The target was an EthD domain-containing protein from Sphingomonas.

Target sequence: MMVTMTVLYPYDAEKPFDEAYFTATHVPLLKEVWGDAVTVVSVHHALAGLSGDPAFSTIAQVDFASMEAFQQAMAQPRSAEVQGDVVNYSGVVPQVQLSRKVA

Starting antibody Fv, numbered sequentially along each chain: VH: EVQLQQSGPELVKPGASVKVSCKASGYTFTNSFIYWVKQNHGESLEWIAYILWSLGLKFYNQKFQGKATVTLDKSSSTAFMHLNSLTSEDSAVYYCARTDLTTGFWGQGTLVTVSA VL: QAVVTQESALTTSPGETVTLTCRSSTGAVTTDNNVNWVQEKPDHLFSGLIGVKLNRYPGVPARFSGSLTGDKAVLTITGAQTEDEAIYFCALLFDIDVVFGGGTKLTVL

The predicted pose of the binder on its target:
């Protein structure tokens, strides 16, 4: 069963998200480290929020082939490089959720 | 050397709660899953929950949802498992285990005895 | 619900090669089941032996090896020693669920 890691970067006008770095450097890094465990990566940058500012500046979704593939990917030593790279594009601590795709 | 040191044995009454600790010493494992396992009467093993150290993502055995809560304190390299509303069926030895691609260390176990 | 089955007991002699098996009720055991092998020695002394990549953990003697053979996971002890007398558990991952086998009591006479 496919699982999706959703990474939510809270919006903070004083700590802008570096979209260019994320796309050009961070996404290629995670694909290199997690390899064939990752099936799809989708990234959505905020345009607007209902009550003014958006809740999140960026939402990234990383699809893994299975829970087993997710566990193997997270257990790799180089997974620390992926997590450690966050400071290069985000000034905020992301929120993370793992979900099962049902539709 | 990496070691997992668990908190000492607990003797408690039905309805009480316990909090079991699991402290890592030695090499730091940022890519580890921390597993909590129940050993019933010195025989079968049953997983309770696991937590991904790096992201704090928690996974529970449905049987233990509402019974167990797992947490991390990264500053002390300690994982915790809280068991609530204890009954005699919760009497067991509880283990933590820390795994990644390079390690498979287990704690020494924590005996929990629930006695009226 | 998945059931993981191991031999309840095996007996071997020092120097012999012994094979322990781990079967799944849901089908063939593959590398996607994140197989783990764990040793329990007396006084509840648990140690990981074989990890999800069928890798031997550091400090585990070279006589221990993990493999997939036919539809099952296999732990092989090549040249068993008296200190290998223990209970051996396998664990398989099914989605988020970790399922332990019942354990194999290995006696070395």
């Amino acid at each position: 069963m496919m699982v999706t890691m959703t990474v939510l970067y809270p919006y903070d006008a004083e700590k802008p998200f570096d979209e260019a770095y994320f796309t050009a450097t961070h996404v290629p890094l995670l694909k290199e480290v997690w390899g064939d465990a990752v099936t799809v990566v989708s990234v959505h940058h905020a345009l607007a929020g209902l009550s003014g500012d958006p809740a999140f500046s960026t939402i990234a979704q990383v699809d893994f082939a299975s829970m087993e593939a997710f566990q193997q990917a997270m257990a790799q030593p180089r997974s620390a490089e992926v997590q450690g790279d966050v400071v290069n594009y985000s000034g905020v601590v992301p929120q993370v959720q793992l979900s099962r795709k049902v539709a | 050397e990496v070691q997992l040191q668990q908190s000492g044995p607990e003797l408690v009454k039905p309805g009480a709660s316990v909090k079991v600790s699991c402290k890592a010493s030695g090499y730091t494992f940022t890519n580890s899953f921390i597993y909590w396992v129940k050993q019933n009467h010195g025989e079968s093993l049953e997983w309770i929950a696991y937590i991904l150290w790096s992201l704090g993502l928690k996974f529970y055995n449905q049987k233990f949802q509402g019974k167990a809560t797992v947490t991390l304190d990264k500053s002390s390299s300690t994982a915790f498992m809280h068991l609530n509303s204890l009954t005699s069926e919760d009497s067991a030895v509880y283990y933590c285990a820390r795994t990644d691609l390079t390690t498979g260390f287990w704690g020494q176990g924590t005996l929990v005895t629930v006695s009226a | 619900q998945a059931v993981v089955t191991q031999e309840s007991a095996l007996t071997t002699s020092p120097g012999e090669t012994v094979t322990l098996t781990c079967r799944s009720s849901t089908g063939a055991v593959t590398t996607d089941n994140n197989v783990n092998w764990v040793q329990e020695k007396p006084d509840h002394l648990f140690s990981g032996l074989i990890g999800v990549k069928l890798n031997r953990y550091p400090g585990v003697p070279a006589r221990f090896s993990g493999s997939l053979t036919g539809d099952k996971a296999v732990l092989t002890i090549t040249g068993a020693q008296t200190e290998d007398e223990a209970i051996y558990f396998c664990a398989l991952l099914f989605d988020i669920d970790v399922v332990f086998g019942g354990g194999t009591k290995l006696t070395v006479l």

All structures and outcomes described here were predicted rather than measured, and real binding may differ.

Modeling suggested that, upon the heavy-chain mutation F59->Y in CDR-H2, the binder lost affinity for the target. Either ring lay against target M67 and L98, but in the mutant heavy-chain Y50 no longer touched M67, while heavy-chain S54 gained a hydrogen bond to target Q83. The added hydroxyl may have been a poor match for this nonpolar patch. The starting design was kept.

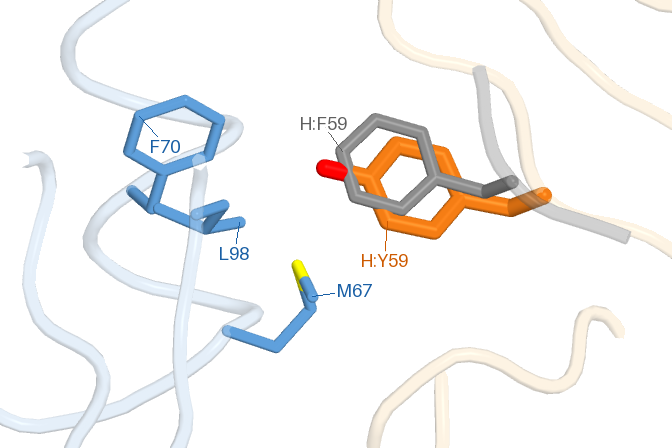
Heavy-chain F59->Y beside target M67, F70 and L98, with the old side chain in gray, the new one in orange and target residues in blue. Here and below, any dashes link polar atoms that lie close in one sampled model; the text follows the consensus of the predictions, so the two can differ.

The heavy-chain Y50->S change in CDR-H2 was predicted to hurt binding and was not kept. Tyrosine had rested against target M67 and hydrogen-bonded to target Q71, whereas serine made no lasting contact. Heavy-chain Y35 also lost its bond to Q71, though heavy-chain S54 gained one to target Q83. Serine offered a hydroxyl, but apparently without the reach to use it.

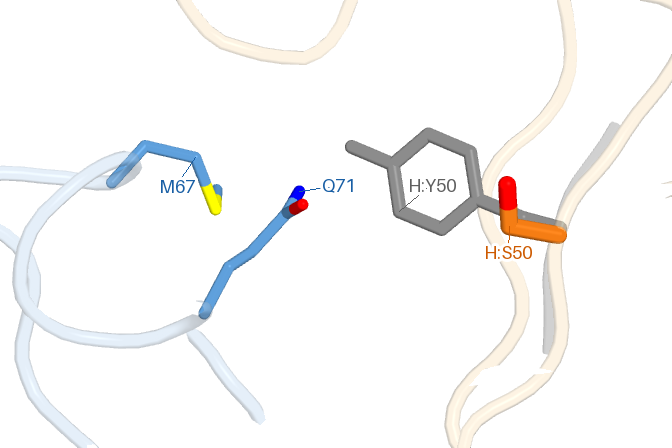
Heavy-chain Y50->S with target M67 and Q71.

The mutant with heavy-chain L101->Y in CDR-H3 was comparable in predicted affinity to the best design so far. Leucine had touched target A75 and Q76. Tyrosine kept those contacts, extended to target Q72 and P77, and hydrogen-bonded to the Q72 backbone. The wider footprint brought no evident benefit, perhaps because burying polar groups cost about as much as it returned. Leucine stayed.

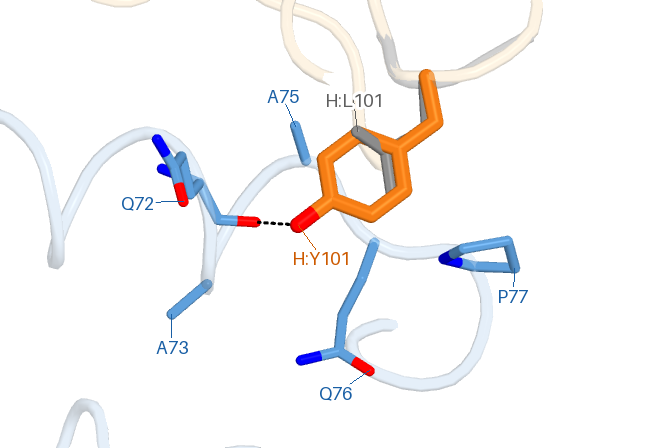
Heavy-chain L101->Y with target Q72, A75, Q76 and P77.

The computed effect of light-chain N34->H in CDR-L1 was strongly unfavorable for binding. Asparagine had fitted against target E68 and Q72, hydrogen-bonding to the backbone of the former and the side chain of the latter. The mutant could not be placed reliably on the target and was discarded. A rigid imidazole may not have fitted where the small amide did.

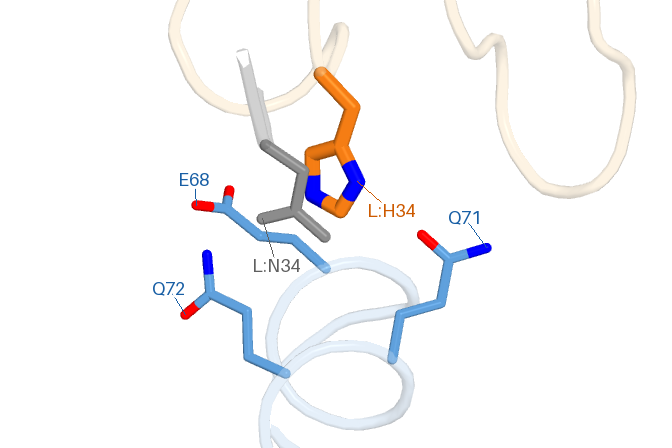
Light-chain N34->H with target E68, Q71 and Q72.

With heavy-chain Y35->G in CDR-H1, the binder was expected to lose affinity. Glycine could not replace the tyrosine's hydrogen bond to target Q71, and heavy-chain Y50 shifted its packing from target M67 to Q71. This suggested that the ring had both delivered a hydroxyl to the target and helped position its neighbor. Tyrosine was retained.

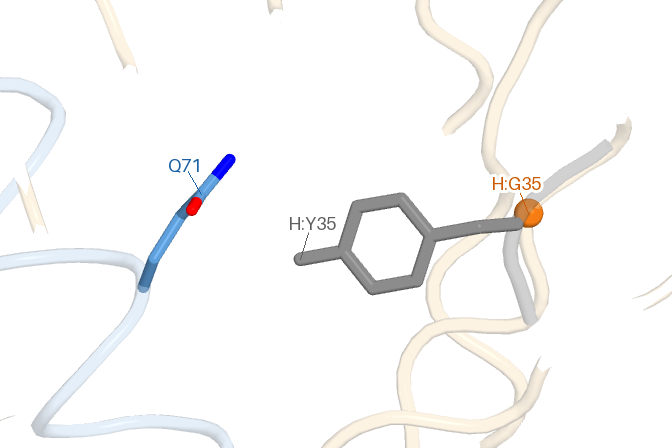
Heavy-chain Y35->G with target Q71.

Together, heavy-chain S54->T in CDR-H2 and light-chain F94->P in CDR-L3 hurt modeled binding. Serine had bonded to target Q83 through its backbone, while threonine bonded to and touched it with its side chain. Proline gave up the phenylalanine's marginal contact with target E68. Elsewhere, heavy-chain Y35 lost its bond to target Q71, and light-chain N34 lost its bond to the E68 backbone and its packing against target Q72. Proline might have distorted its loop, but the effects could not be separated, and neither mutation was kept.

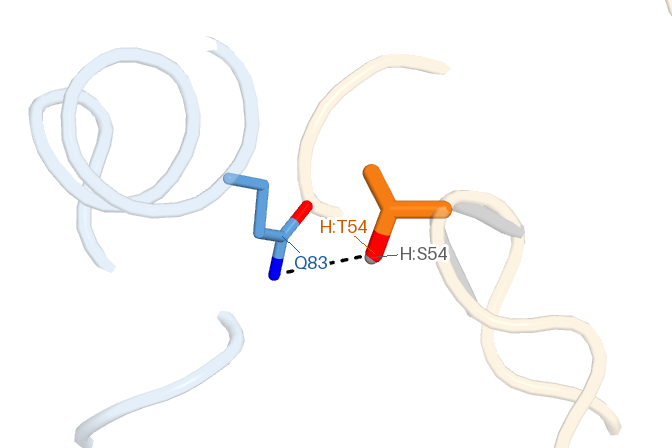
Heavy-chain S54->T with target Q83.

The mutant with light-chain D95->R in CDR-L3 was a weaker predicted binder than the best design so far. Aspartate had formed a salt bridge with target R100 and, through its backbone, a hydrogen bond to target E68. Arginine instead lay against target M1, and light-chain N34 lost its bond to the E68 backbone. Reversing the charge probably turned attraction to R100 into repulsion. Aspartate stayed.

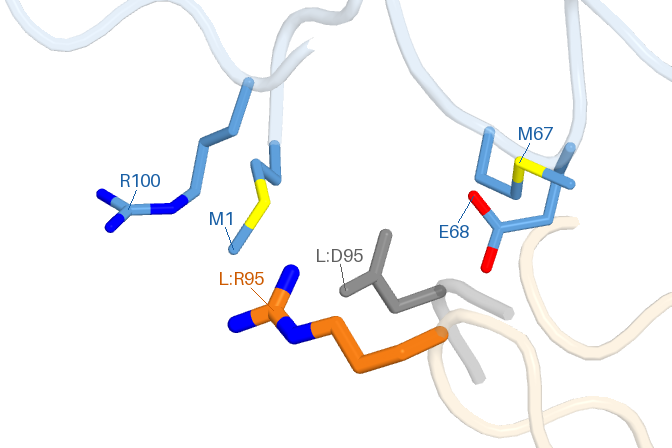
Light-chain D95->R with target M1, M67, E68 and R100.

The joint effect of heavy-chain L101->Y and light-chain T31->D, in CDR-L1, was computed to be neutral for binding. Tyrosine again reached target P77 and the target Q72 backbone, and heavy-chain S54 gained a bond to target Q83. Light-chain residue 31 bonded to Q72 through its own backbone before and after, which may explain why its side chain mattered little. The pair was not adopted.

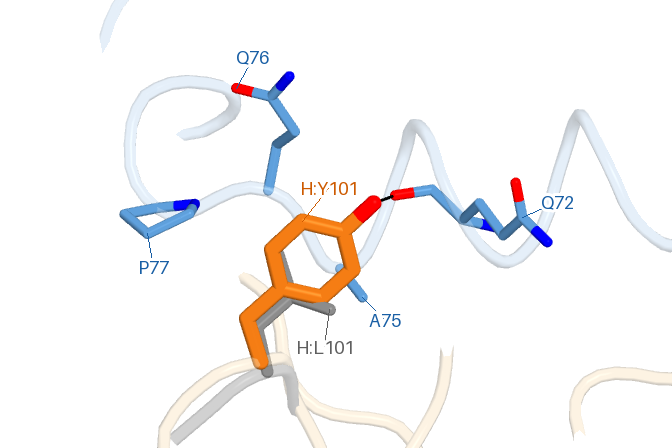
Heavy-chain L101->Y with target Q72, A75, Q76 and P77.

Modeling suggested that, upon heavy-chain F33->W in CDR-H1 and light-chain D32->E in CDR-L1, the binder gained affinity. Phenylalanine had covered target Q71 and M74. Tryptophan also reached target F70 and hydrogen-bonded to the Q71 backbone, as an indole can and a phenyl ring cannot. Aspartate had only grazed target E68 and Q72, whereas the longer glutamate met target S66 and bonded to the backbone of target M1.

Nearby, heavy-chain L55 gained packing against target Q83, and light-chain K53 and L93 against target Q72 and M67, respectively. Light-chain N34 lost its hydrogen bonds and its contact with Q72. Either mutation or both could have supplied the gain, and the pair became part of the best design so far.

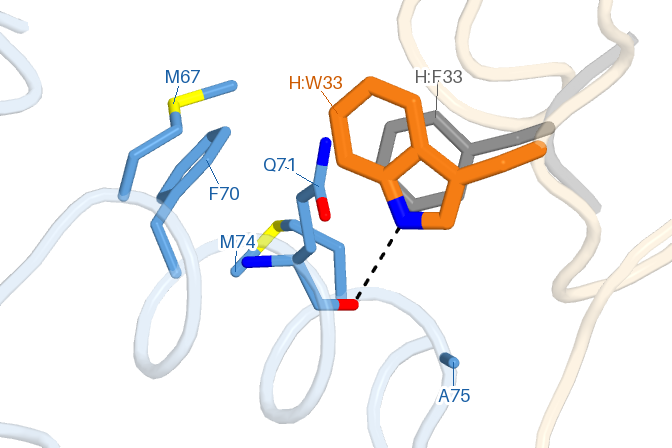
Heavy-chain F33->W with target F70, Q71 and M74.

The light-chain F94->V change in CDR-L3 was predicted to help binding. Neither residue made a persistent contact with the target, so the contacts did not explain the result. An effect on loop shape was possible, since the flanking light-chain L93 and D95 both met the target. Valine was carried forward with heavy-chain W33 and light-chain E32.

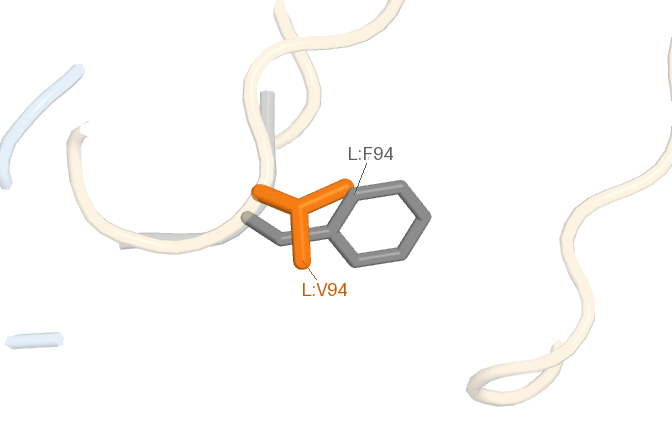
Light-chain F94->V, with no target residue near enough to be drawn.

The mutant with heavy-chain L52->M in CDR-H2 was modeled as a weaker binder than the best design so far. Both side chains lay against target M74, but heavy-chain N31 lost contact with target P77. Branched leucine may have held this region in place better than flexible methionine, and it was retained.

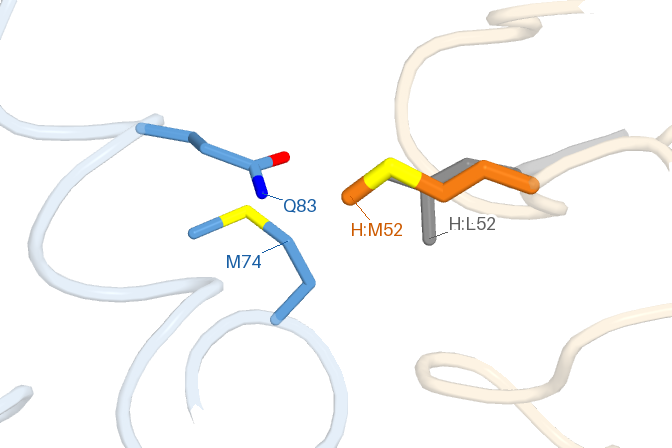
Heavy-chain L52->M with target M74 and Q83.

Heavy-chain W33->V had a strongly unfavorable predicted effect on binding. Tryptophan had spanned target F70, Q71 and M74 and bonded to the Q71 backbone, while valine yielded no dependable model of the complex. A short aliphatic side chain presumably left that surface uncovered. Tryptophan stayed, although this comparison did not establish its advantage over phenylalanine.

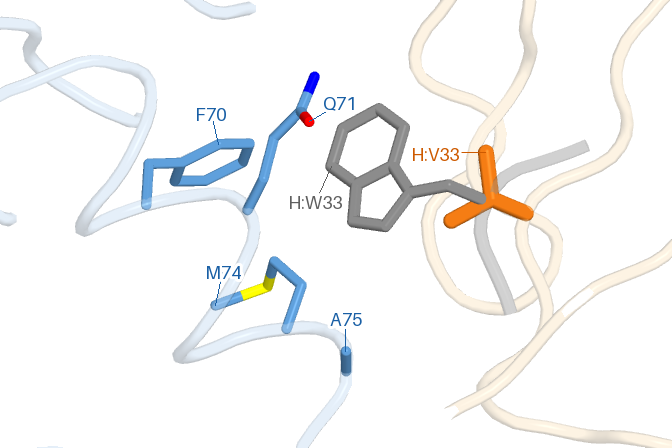
Heavy-chain W33->V with target F70, Q71, M74 and A75.

Upon heavy-chain S54->Q in CDR-H2, the binder lost affinity in the model. Serine by then only brushed target Q83. Glutamine reached target A80, but heavy-chain Y35 lost its bond to target Q71, and heavy-chain L101 lost contact with target Q76. The longer side chain may have gained a peripheral contact by displacing more central ones. Serine was kept.

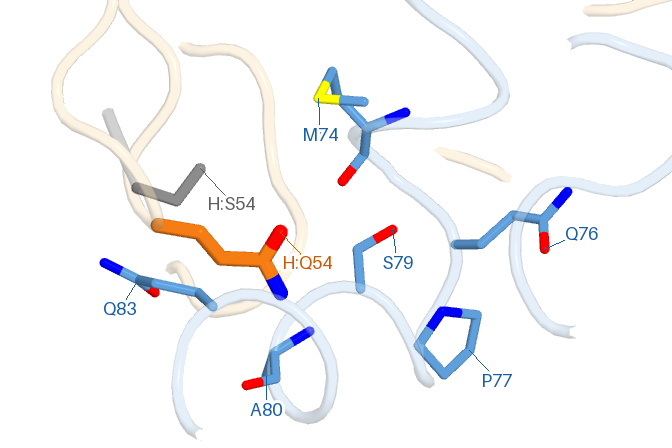
Heavy-chain S54->Q with target Q76, A80 and Q83.

The heavy-chain L101->Y change, made now on the best design so far with its accumulated mutations, was neutral for predicted binding. Tyrosine added target P77 to the leucine's contacts with target A75 and Q76, but heavy-chain Y35 and L55 lost their respective contacts with target Q71 and Q83. Gains and losses appeared to cancel, and leucine remained.

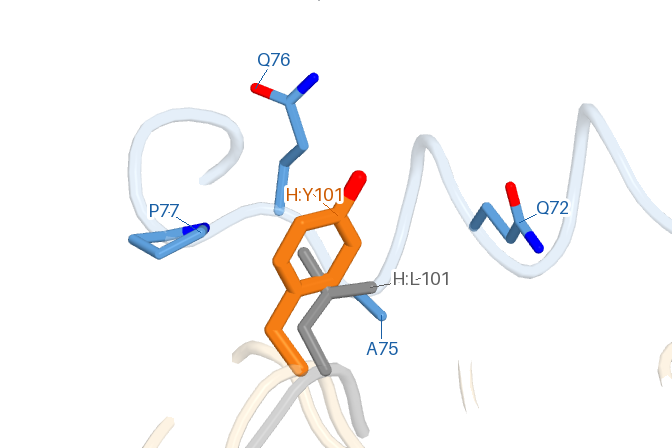
Heavy-chain L101->Y beside target Q72, A75, Q76 and P77.

The computed effect of light-chain N34->K in CDR-L1 was strongly unfavorable for binding. Lysine preserved the asparagine's contact with target E68 and formed a hydrogen bond to target Q71. However, heavy-chain Y35 lost its own bond to Q71, heavy-chain L101 parted from target Q76, and light-chain V52 from target Q72. As with histidine, a larger residue probably crowded the site, despite the nearby negative charge that might have suited lysine. Asparagine stayed.

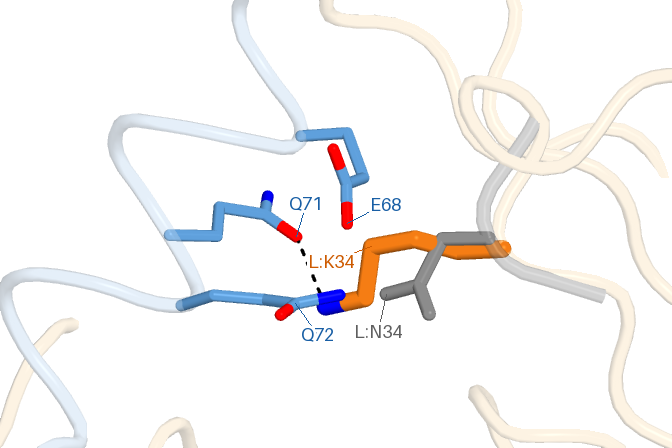
Light-chain N34->K with target E68, Q71 and Q72.

The mutant with light-chain L93->M in CDR-L3 was expected to bind more weakly than the best design so far, and was dropped. Methionine kept the leucine's contacts with target M67 and E68 and added target Q71. Light-chain N34 regained its bonds to the E68 backbone and target Q72, while light-chain E32 lost contact with target S66. These changes did not readily explain the loss, though ordering a more flexible side chain may have carried a cost.

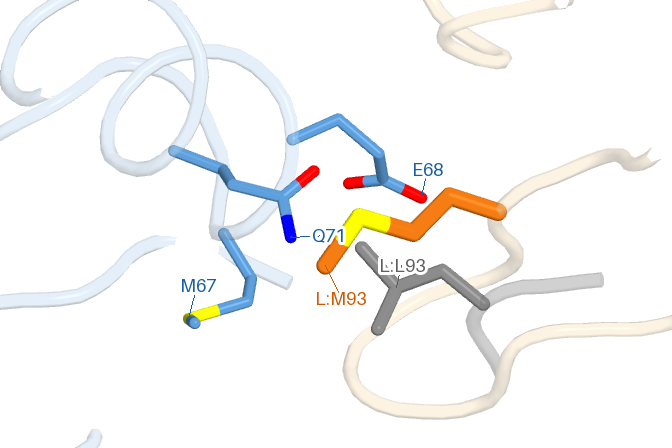
Light-chain L93->M with target M67, E68 and Q71.

The best design overall carried heavy-chain F33->W with light-chain D32->E and F94->V. It was predicted to bind far better than the starting design, and its interface was modeled with moderate confidence.

Final sequence: VH: EVQLQQSGPELVKPGASVKVSCKASGYTFTNSWIYWVKQNHGESLEWIAYILWSLGLKFYNQKFQGKATVTLDKSSSTAFMHLNSLTSEDSAVYYCARTDLTTGFWGQGTLVTVSA VL: QAVVTQESALTTSPGETVTLTCRSSTGAVTTENNVNWVQEKPDHLFSGLIGVKLNRYPGVPARFSGSLTGDKAVLTITGAQTEDEAIYFCALLVDIDVVFGGGTKLTVL

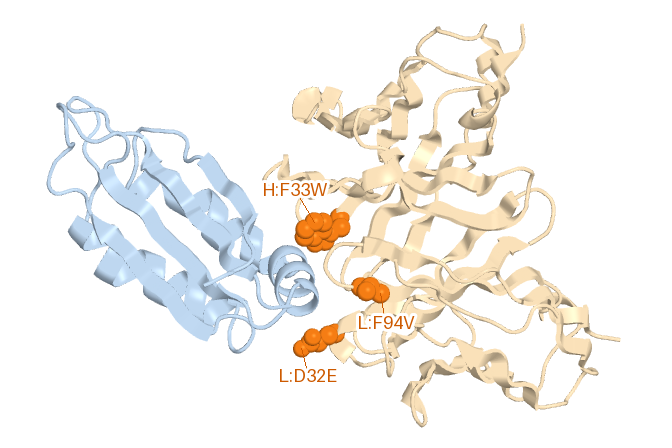
The whole final complex, with the target in pale blue, the binder in pale orange and side chains that differ from the start as orange spheres.

The predictions favored a binder that covered the target's helical surface around M67, F70, Q71 and M74 with aromatic and branched nonpolar side chains. On the heavy chain, this meant a large aromatic at position 33, tryptophan in the best design, with tyrosine at 35 to bond to target Q71, tyrosine at 50 and phenylalanine at 59 against target M67, and leucine at 52 against target M74. On the light chain, they favored a compact asparagine at 34 beside target E68, leucine at 93, valine over phenylalanine at 94 and aspartate over arginine at 95. Light-chain E32 was supported only in combination with heavy-chain W33.

The changes most strongly disfavored were valine at heavy-chain 33 and histidine or lysine at light-chain 34. The predictions also argued against truncating the interface tyrosines, adding a hydroxyl at heavy-chain 59, lengthening heavy-chain 54, or substituting methionine at heavy-chain 52 or light-chain 93. Heavy-chain 101 accepted leucine and tyrosine about equally, so extra contact alone was no guarantee of better predicted binding.